The target is Gar1, a component of the H/ACA RNA-protein complex, from the Asgard group.

Target sequence: MERERIKKLGAVEYFTDLGHAIVHDPPKLPKIGSNVVTERMEHIGKIADIFGPVKSPYVSIRIKPQYKETIEVDTTLYVIDRKPPNVRQRKKSYSHKYSKAIKK

Starting antibody Fv, numbered sequentially along each chain (H: marks heavy, L: light, and target residues have no prefix): VH: EVKLVESGGDLVKPGGSLKLSCAASGFTFDDYGMSWVRQTPDKRLEWVATITFILNKKYYPDSVKGRFTISRDNAKNTLYLQIDSLKSEDTAIYFCARDPWFEPEDYWGQGTSVTVSS VL: DIVMTQSPATLSVTPGDRVSLSCRASQTVGKLLHWYQQKSHESPRLLIKFADQLESGIPSRFSGSGSGSDFTLSINSVEPEDVGVYYCQNTRGLPFTFGGGTKLEIK

In silico complex, binder last:
Amino acid sequence: MERERIKKLGAVEYFTDLGHAIVHDPPKLPKIGSNVVTERMEHIGKIADIFGPVKSPYVSIRIKPQYKETIEVDTTLYVIDRKPPNVRQRKKSYSHKYSKAIKK
Amino acid sequence: EVKLVESGGDLVKPGGSLKLSCAASGFTFDDYGMSWVRQTPDKRLEWVATITFILNKKYYPDSVKGRFTISRDNAKNTLYLQIDSLKSEDTAIYFCARDPWFEPEDYWGQGTSVTVSS
Amino acid sequence: DIVMTQSPATLSVTPGDRVSLSCRASQTVGKLLHWYQQKSHESPRLLIKFADQLESGIPSRFSGSGSGSDFTLSINSVEPEDVGVYYCQNTRGLPFTFGGGTKLEIK
């Protein structure tokens, strides 16, 4: 249940000049573009970049404008494997012609 | 179409208990947080409980903490609110509402009426 | 608790008027402020989320502005179907709190 849906990323260490939050040395390296949430499940943004030493990487998170004033240093962030609600099912994604019923 | 249907509201005496239910359809219930919001006779709105869709974390205001318990059964697409130690100030219409990833409540049910009276 | 104060309590207008409804928070809520409409004998309906983001399906005559502690809901040309009570809601802190509402009436 929880093991497949949410993984701890870590506490925000600092912010860049562009307003990205930085988490250092996460327990598991996330994928770029993965969704980032707070403990309350607020969808605050996405993984933008991973940089720094291979053994101790830094992770950059692009914060949604509405959350920039509420996310602080030491806020704990999580990566979630699901897409947010209202993602493209209605658009009939390119496997969509038969995908929702069958799932290939 | 998203549909939320509350039930279980009743007339009860102070100190009594009720269990409210909310049947959900038209969306993947497991992917959404859910909330209860009540409207008192003076038309004021009061948030009373939220349950998250992952980890089932539960949040309450101090006014109901210890007396109200939110829960969900994802297999039945049903949200619950157990209301204990009822007081006259708990008299309200209770709405079930959907929380897309802790965003504001985007769909609300029609409500179920709870009246606490001697 | 963050107290949300709405003014005016009641607003009587003529169709076509531009109107503004005020919501003030006792503490900064950033952009974590949302607006709902409740028509008579209906449940609330989300209009504006995060101060200024129009919810899908809501007419473009509605708009929101503000950040911090001072927020405005605007209707640029009121229509008869806009009659109802408008509520703001804070989600910055727990408990989530609503304002007391502004009742919009047609003269």

All structures and outcomes here are computed predictions, not experimental measurements.

The first step puts glutamate in place of H:Trp101 and leucine in place of L:Phe96. The tryptophan, in CDR-H3, lies against Val37, His43, Ile80 and the stretch from Arg82 to Pro85, while the phenylalanine only grazes Arg40. The pair is predicted to weaken binding, so the starting design remains the reference, the best design so far. In a shifted pose, H:Glu101 touches only His43, with a hydrogen bond, and H:Leu96's counterpart in the light chain, L:Leu96, still grazes Arg40. A small charged group probably cannot replace a broad ring on this largely nonpolar patch.

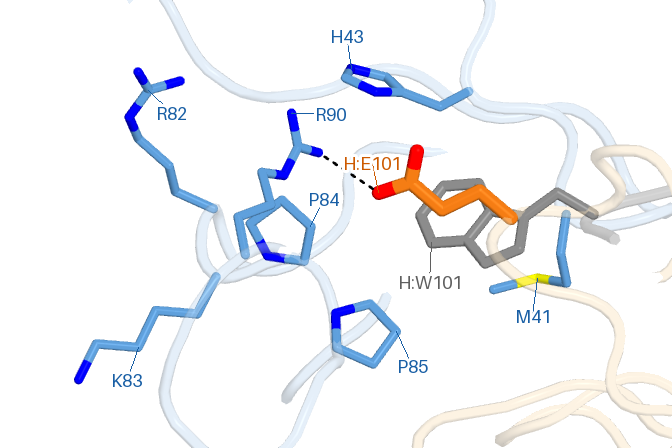
Glutamate in place of H:Trp101 near His43 and Arg82 to Pro85, with the old side chain gray, the new one orange and target residues blue. Here and below, any dashes link polar atoms that lie close in one sampled model; only those that persist from model to model count as bonds in the text.

Next come asparagine in place of H:Lys57, which forms a salt bridge with Glu39, and tyrosine in place of H:Glu103, which just reaches Lys64. This is expected to hurt badly, and the reference stands. The variant has no reliable docked position, so its contacts cannot be read. Each mutation removes a charge facing an opposite one, a plausible cause.

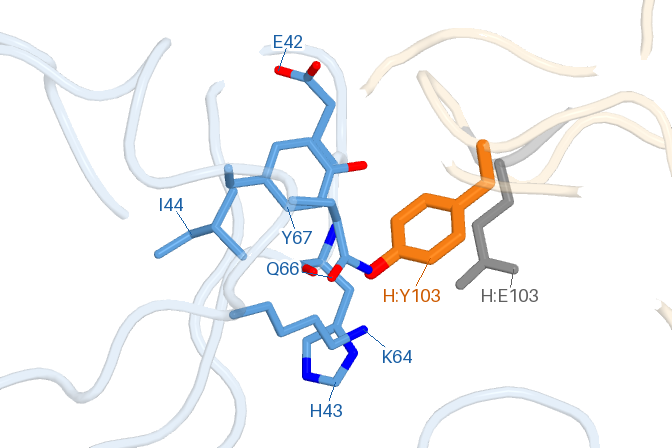
Tyrosine in place of H:Glu103, overlaid on the reference pose near Glu42, Lys64 and Gln66.

The third step brings asparagine in place of H:Gly33, tyrosine in place of H:Pro100 and tryptophan in place of H:Phe102. The glycine has no stable target contact, the proline brushes Pro85, and the phenylalanine rests on Arg40 and Glu42. Together they are predicted to strengthen binding, and all three enter the reference.

H:Tyr100 now lies against Pro85. H:Trp102 adds Met41 and a hydrogen bond to the Arg40 backbone, while H:Asn33 stays out of contact. The pose moves, settling L:Phe96 on Arg40 at the cost of a few heavy-chain contacts. Larger rings plausibly cover more surface, and tryptophan has an NH donor that phenylalanine lacks, but no one mutation can take the credit.

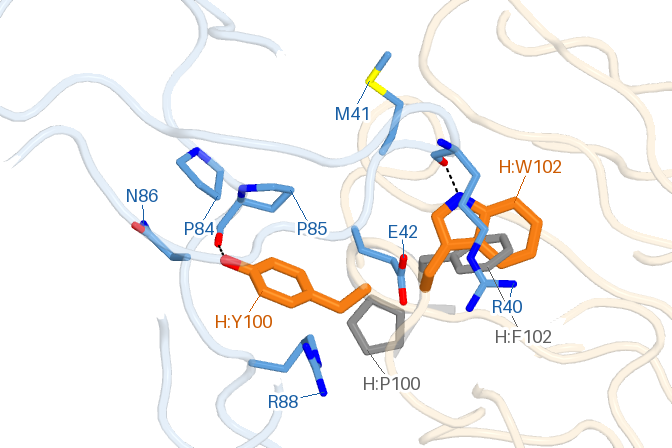
Tryptophan in place of H:Phe102 and tyrosine in place of H:Pro100, near Arg40 to Glu42 and Pro84 to Asn86, with the old binder overlaid on the new pose.

Glycine in place of H:Pro104 is then combined with aspartate in place of L:Gly93. The proline makes no lasting contact, and the old glycine skims Arg40. The step is expected to help, and both mutations are kept. Neither new residue touches more than the old one did, although in the adjusted pose H:Tyr59 meets Arg40 and H:Trp101 leaves Val37. The contacts do not really explain the gain. A more flexible CDR-H3 or a negative charge near Arg40 may contribute.

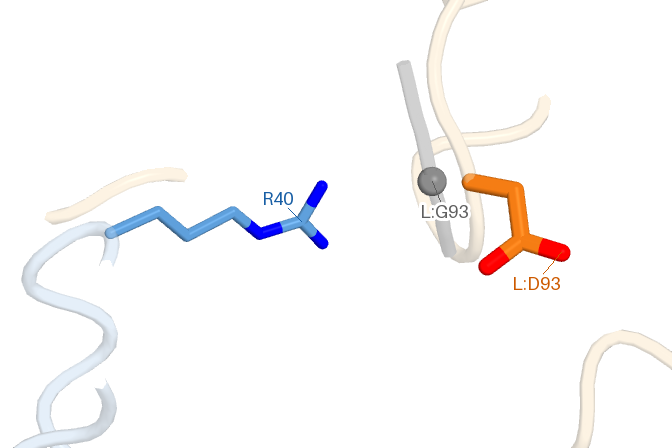
Aspartate in place of L:Gly93, beside Arg40.

The fifth step tries glutamate in place of H:Leu55, leucine in place of L:Lys31 and lysine in place of L:Arg92. H:Leu55 sits against Glu2 and Ile6, and L:Lys31 against Gln66. L:Arg92 touches Thr70, pairs with Glu72 and hydrogen-bonds to Arg40 through its own backbone. Predicted binding weakens sharply, and the mutations are dropped. No dependable pose emerges. The new glutamate could repel Glu2, and lysine, though still positive, may not reproduce arginine's reach to Glu72.

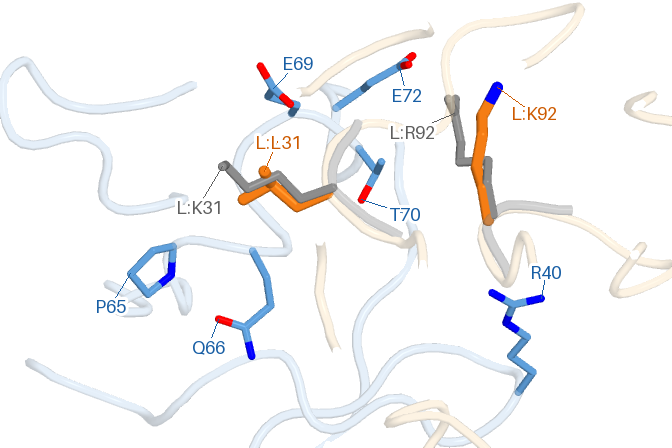
Lysine in place of L:Arg92 and leucine in place of L:Lys31, overlaid on the reference pose near Arg40, Gln66, Thr70 and Glu72.

The sixth step uses phenylalanine in place of H:Trp101, tyrosine in place of L:Leu32 and tryptophan in place of L:Leu94. H:Trp101 currently covers His43, Ile80, Pro84 and Pro85. L:Leu32 nestles against Tyr67 and Thr70, and L:Leu94 is at the fringe of Arg40. The combination is expected to hurt a great deal and is set aside. The complex is too uncertain to inspect, but two bulkier light-chain residues could crowd the interface.

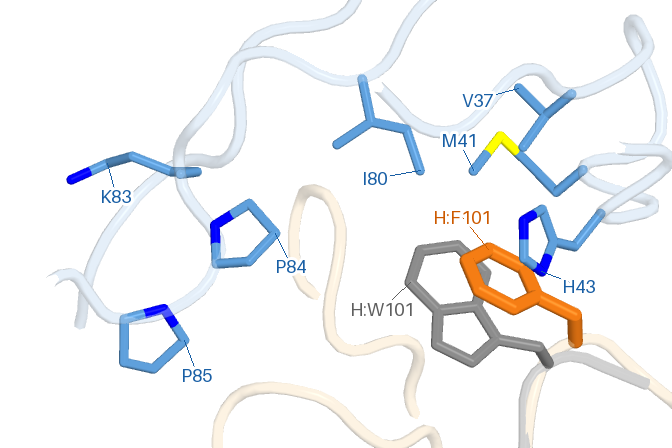
Phenylalanine in place of H:Trp101, near His43, Ile80, Pro84 and Pro85.

Phenylalanine in place of H:Trp101 returns in the seventh step, now with lysine in place of L:Leu94, so the starting contacts of both positions are as just described. This pairing is predicted to strengthen binding and becomes the reference.

H:Phe101 contacts Val37, Met41, His43, Ile80, Lys83 and Pro84, whereas L:Lys94 has no stable partner. As the pose adjusts, H:Asp31 meets Pro84, H:Thr52 regains Met41, and H:Tyr32 hydrogen-bonds to the Val87 backbone. The smaller ring may seat better in the nonpolar patch, though the lysine could also contribute. Since phenylalanine is acceptable here, the previous loss probably involves its light-chain companions.

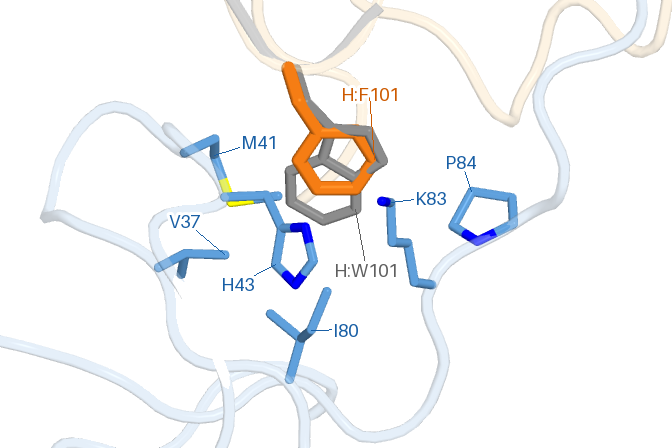
Phenylalanine in place of H:Trp101, among Val37, Met41, His43 and Ile80, with the old binder overlaid on the new pose.

The eighth step pairs leucine in place of H:Phe101, the ring on that nonpolar patch, with tyrosine in place of L:Leu32, the neighbor of Tyr67 and Thr70. A large weakening of binding is predicted, and the reference is unchanged. The variant cannot be placed with confidence. Leucine may fill the patch less well than a flat ring. Tyrosine at L:32 has also now appeared in two poor variants, although never alone.

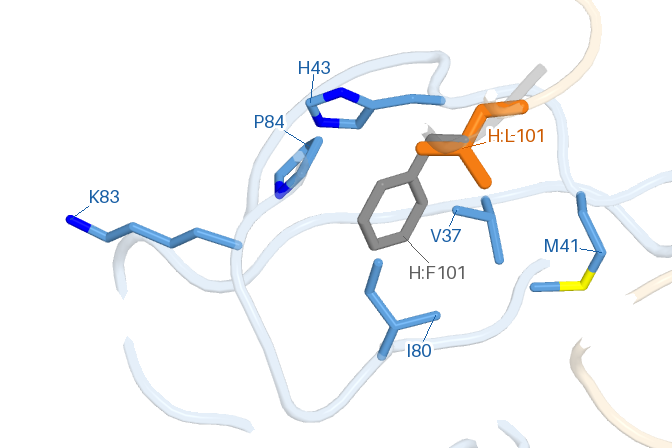
Leucine in place of H:Phe101, near Val37, Met41, His43 and Ile80.

Leucine in place of H:Asp106 comes next, with tyrosine in place of L:Glu55. The aspartate lightly touches Asn86 and Tyr94, and the glutamate forms a salt bridge with Arg88. These mutations are expected to hurt severely, so neither is kept. With no trustworthy pose, the reason is tentative: two negative charges disappear beside the target's lysine- and arginine-rich tail, including the partner of Arg88.

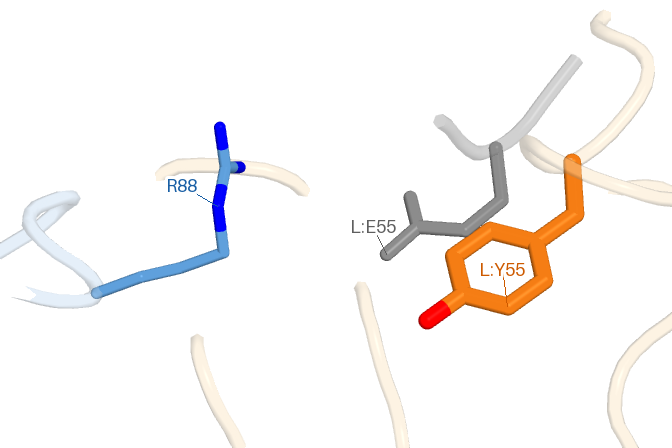
Tyrosine in place of L:Glu55, beside Arg88.

The tenth step introduces glutamate in place of H:Tyr100 and isoleucine in place of L:Phe96. The tyrosine by now runs along Lys83 to Asn86 and hydrogen-bonds to the Pro84 backbone, and the phenylalanine leans on Arg40. The result is predicted to weaken binding greatly, leaving the reference as it is.

H:Glu100 finds a salt bridge with Arg82, and L:Ile96 loses touch with the target. The shifted binder also gains a salt bridge from H:Asp31 to Arg5, but H:Tyr32 and H:Arg98 both lose their hydrogen bonds to Val87. Exposed ion pairs seem a poor exchange for aromatic packing and backbone hydrogen bonds.

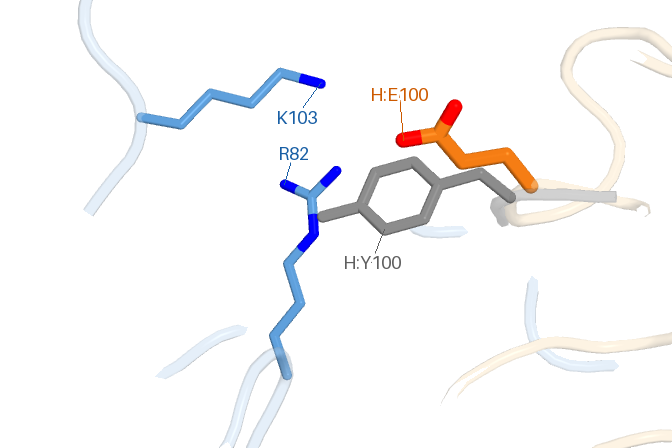
Glutamate in place of H:Tyr100, with Arg82 and Lys103 drawn and the old binder overlaid on the new pose.

The eleventh step has leucine in place of H:Tyr59, glutamine in place of H:Arg98 and isoleucine in place of L:Gly30. The tyrosine flanks Arg40, the arginine bonds to the Val87 backbone, and the glycine sits at the edge of Glu69 and Thr70. The set is expected to hurt markedly and is discarded. No convincing complex is modelled. Losing a ring beside Arg40, shortening a hydrogen-bond donor and adding bulk at a glycine are all possible causes.

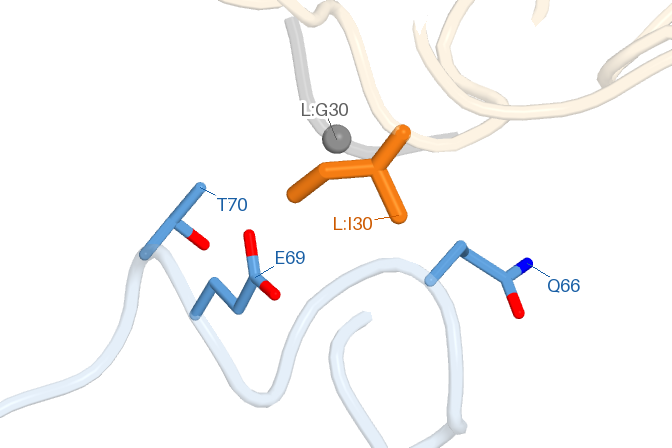
Isoleucine in place of L:Gly30, near Gln66, Glu69 and Thr70.

The twelfth step combines phenylalanine in place of H:Trp102 with aspartate in place of L:Thr91. The tryptophan covers Arg40 to Glu42 and bonds to the Arg40 backbone, while the threonine's own backbone bonds to Arg40. Binding is predicted to weaken substantially, and the reference holds.

H:Phe102 keeps the packing but not the hydrogen bond. L:Asp91 keeps its backbone bond and adds a salt bridge to Arg40. However, the pose shifts, bringing the positive L:Lys94 close to Arg40 and breaking heavy-chain contacts with Met41, Pro84 and Val87. Again a new salt bridge appears not to repay what is lost, perhaps including tryptophan's anchoring bond.

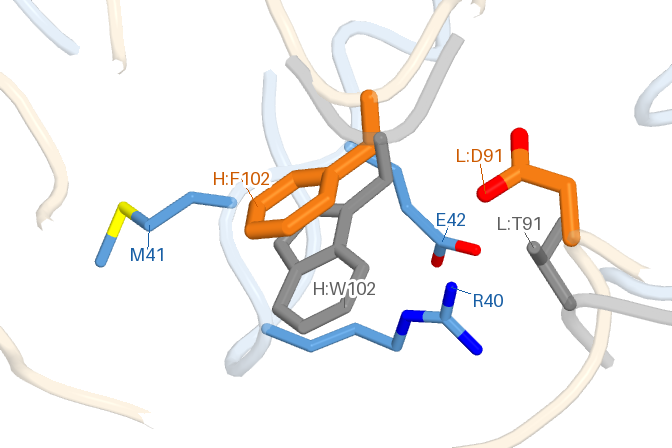
Phenylalanine in place of H:Trp102 and aspartate in place of L:Thr91, around Arg40, Met41 and Glu42.

Then come valine in place of H:Ile54, leucine in place of L:Gly30 and proline in place of L:Phe96. The isoleucine fits against Arg5, Ile6 and Met41, the glycine borders Glu69 and Thr70, and the phenylalanine lies on Arg40. The expected effect is to hurt considerably, and none is carried forward. The pose is unresolved, but the mutations trim two nonpolar contacts and again enlarge L:30, any of which could matter.

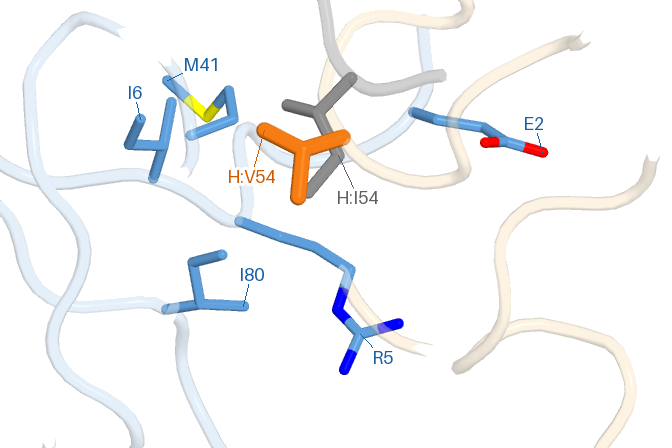
Valine in place of H:Ile54, near Arg5, Ile6 and Met41.

The fourteenth step places asparagine in place of H:Tyr107 and serine in place of L:Arg92. The tyrosine rests on Gln89 and bonds to its backbone, and the arginine engages Arg40, Thr70 and Glu72. This is predicted to weaken binding by a wide margin, so the reference stays. H:Asn107 loses contact and L:Ser92 merely brushes Arg40. The shifted pose also gives up both Val87 hydrogen bonds and the contact of H:Tyr100 with Asn86. The shorter side chains probably cannot reach their partners, loosening separate parts of the interface.

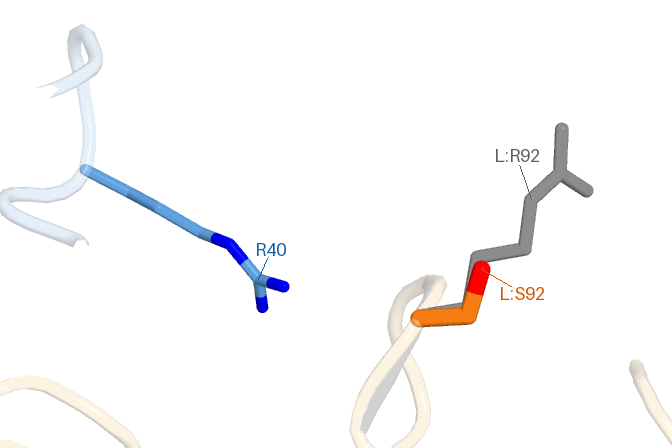
Serine in place of L:Arg92, beside Arg40, with the old binder overlaid on the new pose.

The fifteenth step tests tyrosine in place of H:Thr52, leucine in place of H:Phe101 and glutamine in place of H:Asp106. The threonine touches Met41, the phenylalanine fills the patch around Met41 and Ile80, and the aspartate grazes Asn86 and Tyr94. The trio is expected to hurt heavily and is not adopted. No credible pose is found. Tyrosine may be too large beside Met41, and the other two mutations repeat changes from earlier poor variants: no ring at H:101 and no charge at H:106.

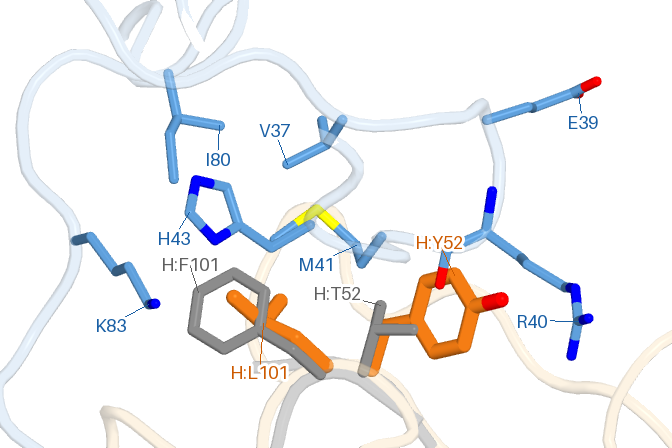
Leucine in place of H:Phe101 and tyrosine in place of H:Thr52, overlaid on the reference pose near Val37, Met41, His43 and Ile80.

The best design overall is the reference from the seventh step. It carries H:Asn33, H:Tyr100, H:Phe101, H:Trp102, H:Gly104, L:Asp93 and L:Lys94. Its interface is modelled with confidence, and it is predicted to bind far more strongly than the starting design.

Final sequence: VH: EVKLVESGGDLVKPGGSLKLSCAASGFTFDDYNMSWVRQTPDKRLEWVATITFILNKKYYPDSVKGRFTISRDNAKNTLYLQIDSLKSEDTAIYFCARDYFWEGEDYWGQGTSVTVSS VL: DIVMTQSPATLSVTPGDRVSLSCRASQTVGKLLHWYQQKSHESPRLLIKFADQLESGIPSRFSGSGSGSDFTLSINSVEPEDVGVYYCQNTRDKPFTFGGGTKLEIK

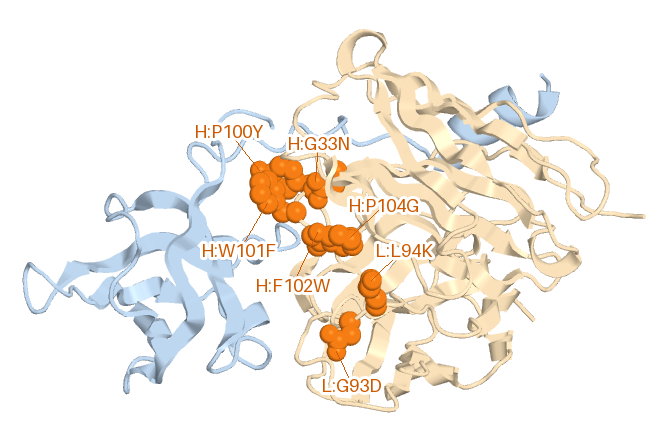
The whole final complex, with the target pale blue, the binder pale orange and side chains that differ from the start as orange spheres.

For this target, the predictions favor three consecutive aromatic residues in CDR-H3. Tyrosine at H:100 follows Lys83 to Asn86, phenylalanine at H:101 fills the patch around Val37, Met41, His43 and Ile80, and tryptophan at H:102 covers Arg40 to Glu42 while bonding to the backbone. Around them, the favored design surrounds Arg40 with the rings of H:Tyr59 and L:Phe96 and the backbones of L:Thr91 and L:Arg92. It keeps nonpolar side chains at H:54 and H:55 against Ile6, and holds the backbone of the target's tail with H:Tyr32, H:Arg98 and H:Tyr107.

Charges are matched around the rim: H:Lys57 with Glu39, H:Glu103 with Lys64, L:Glu55 with Arg88 and L:Arg92 with Glu72. The predictions disfavor trading the central rings for acidic or aliphatic residues, even when a salt bridge results. They also disfavor removing the paired charges or adding bulk at L:30, L:32 and H:52. Because every mutation is tested in company, these preferences are firmer for the combinations than for any single position.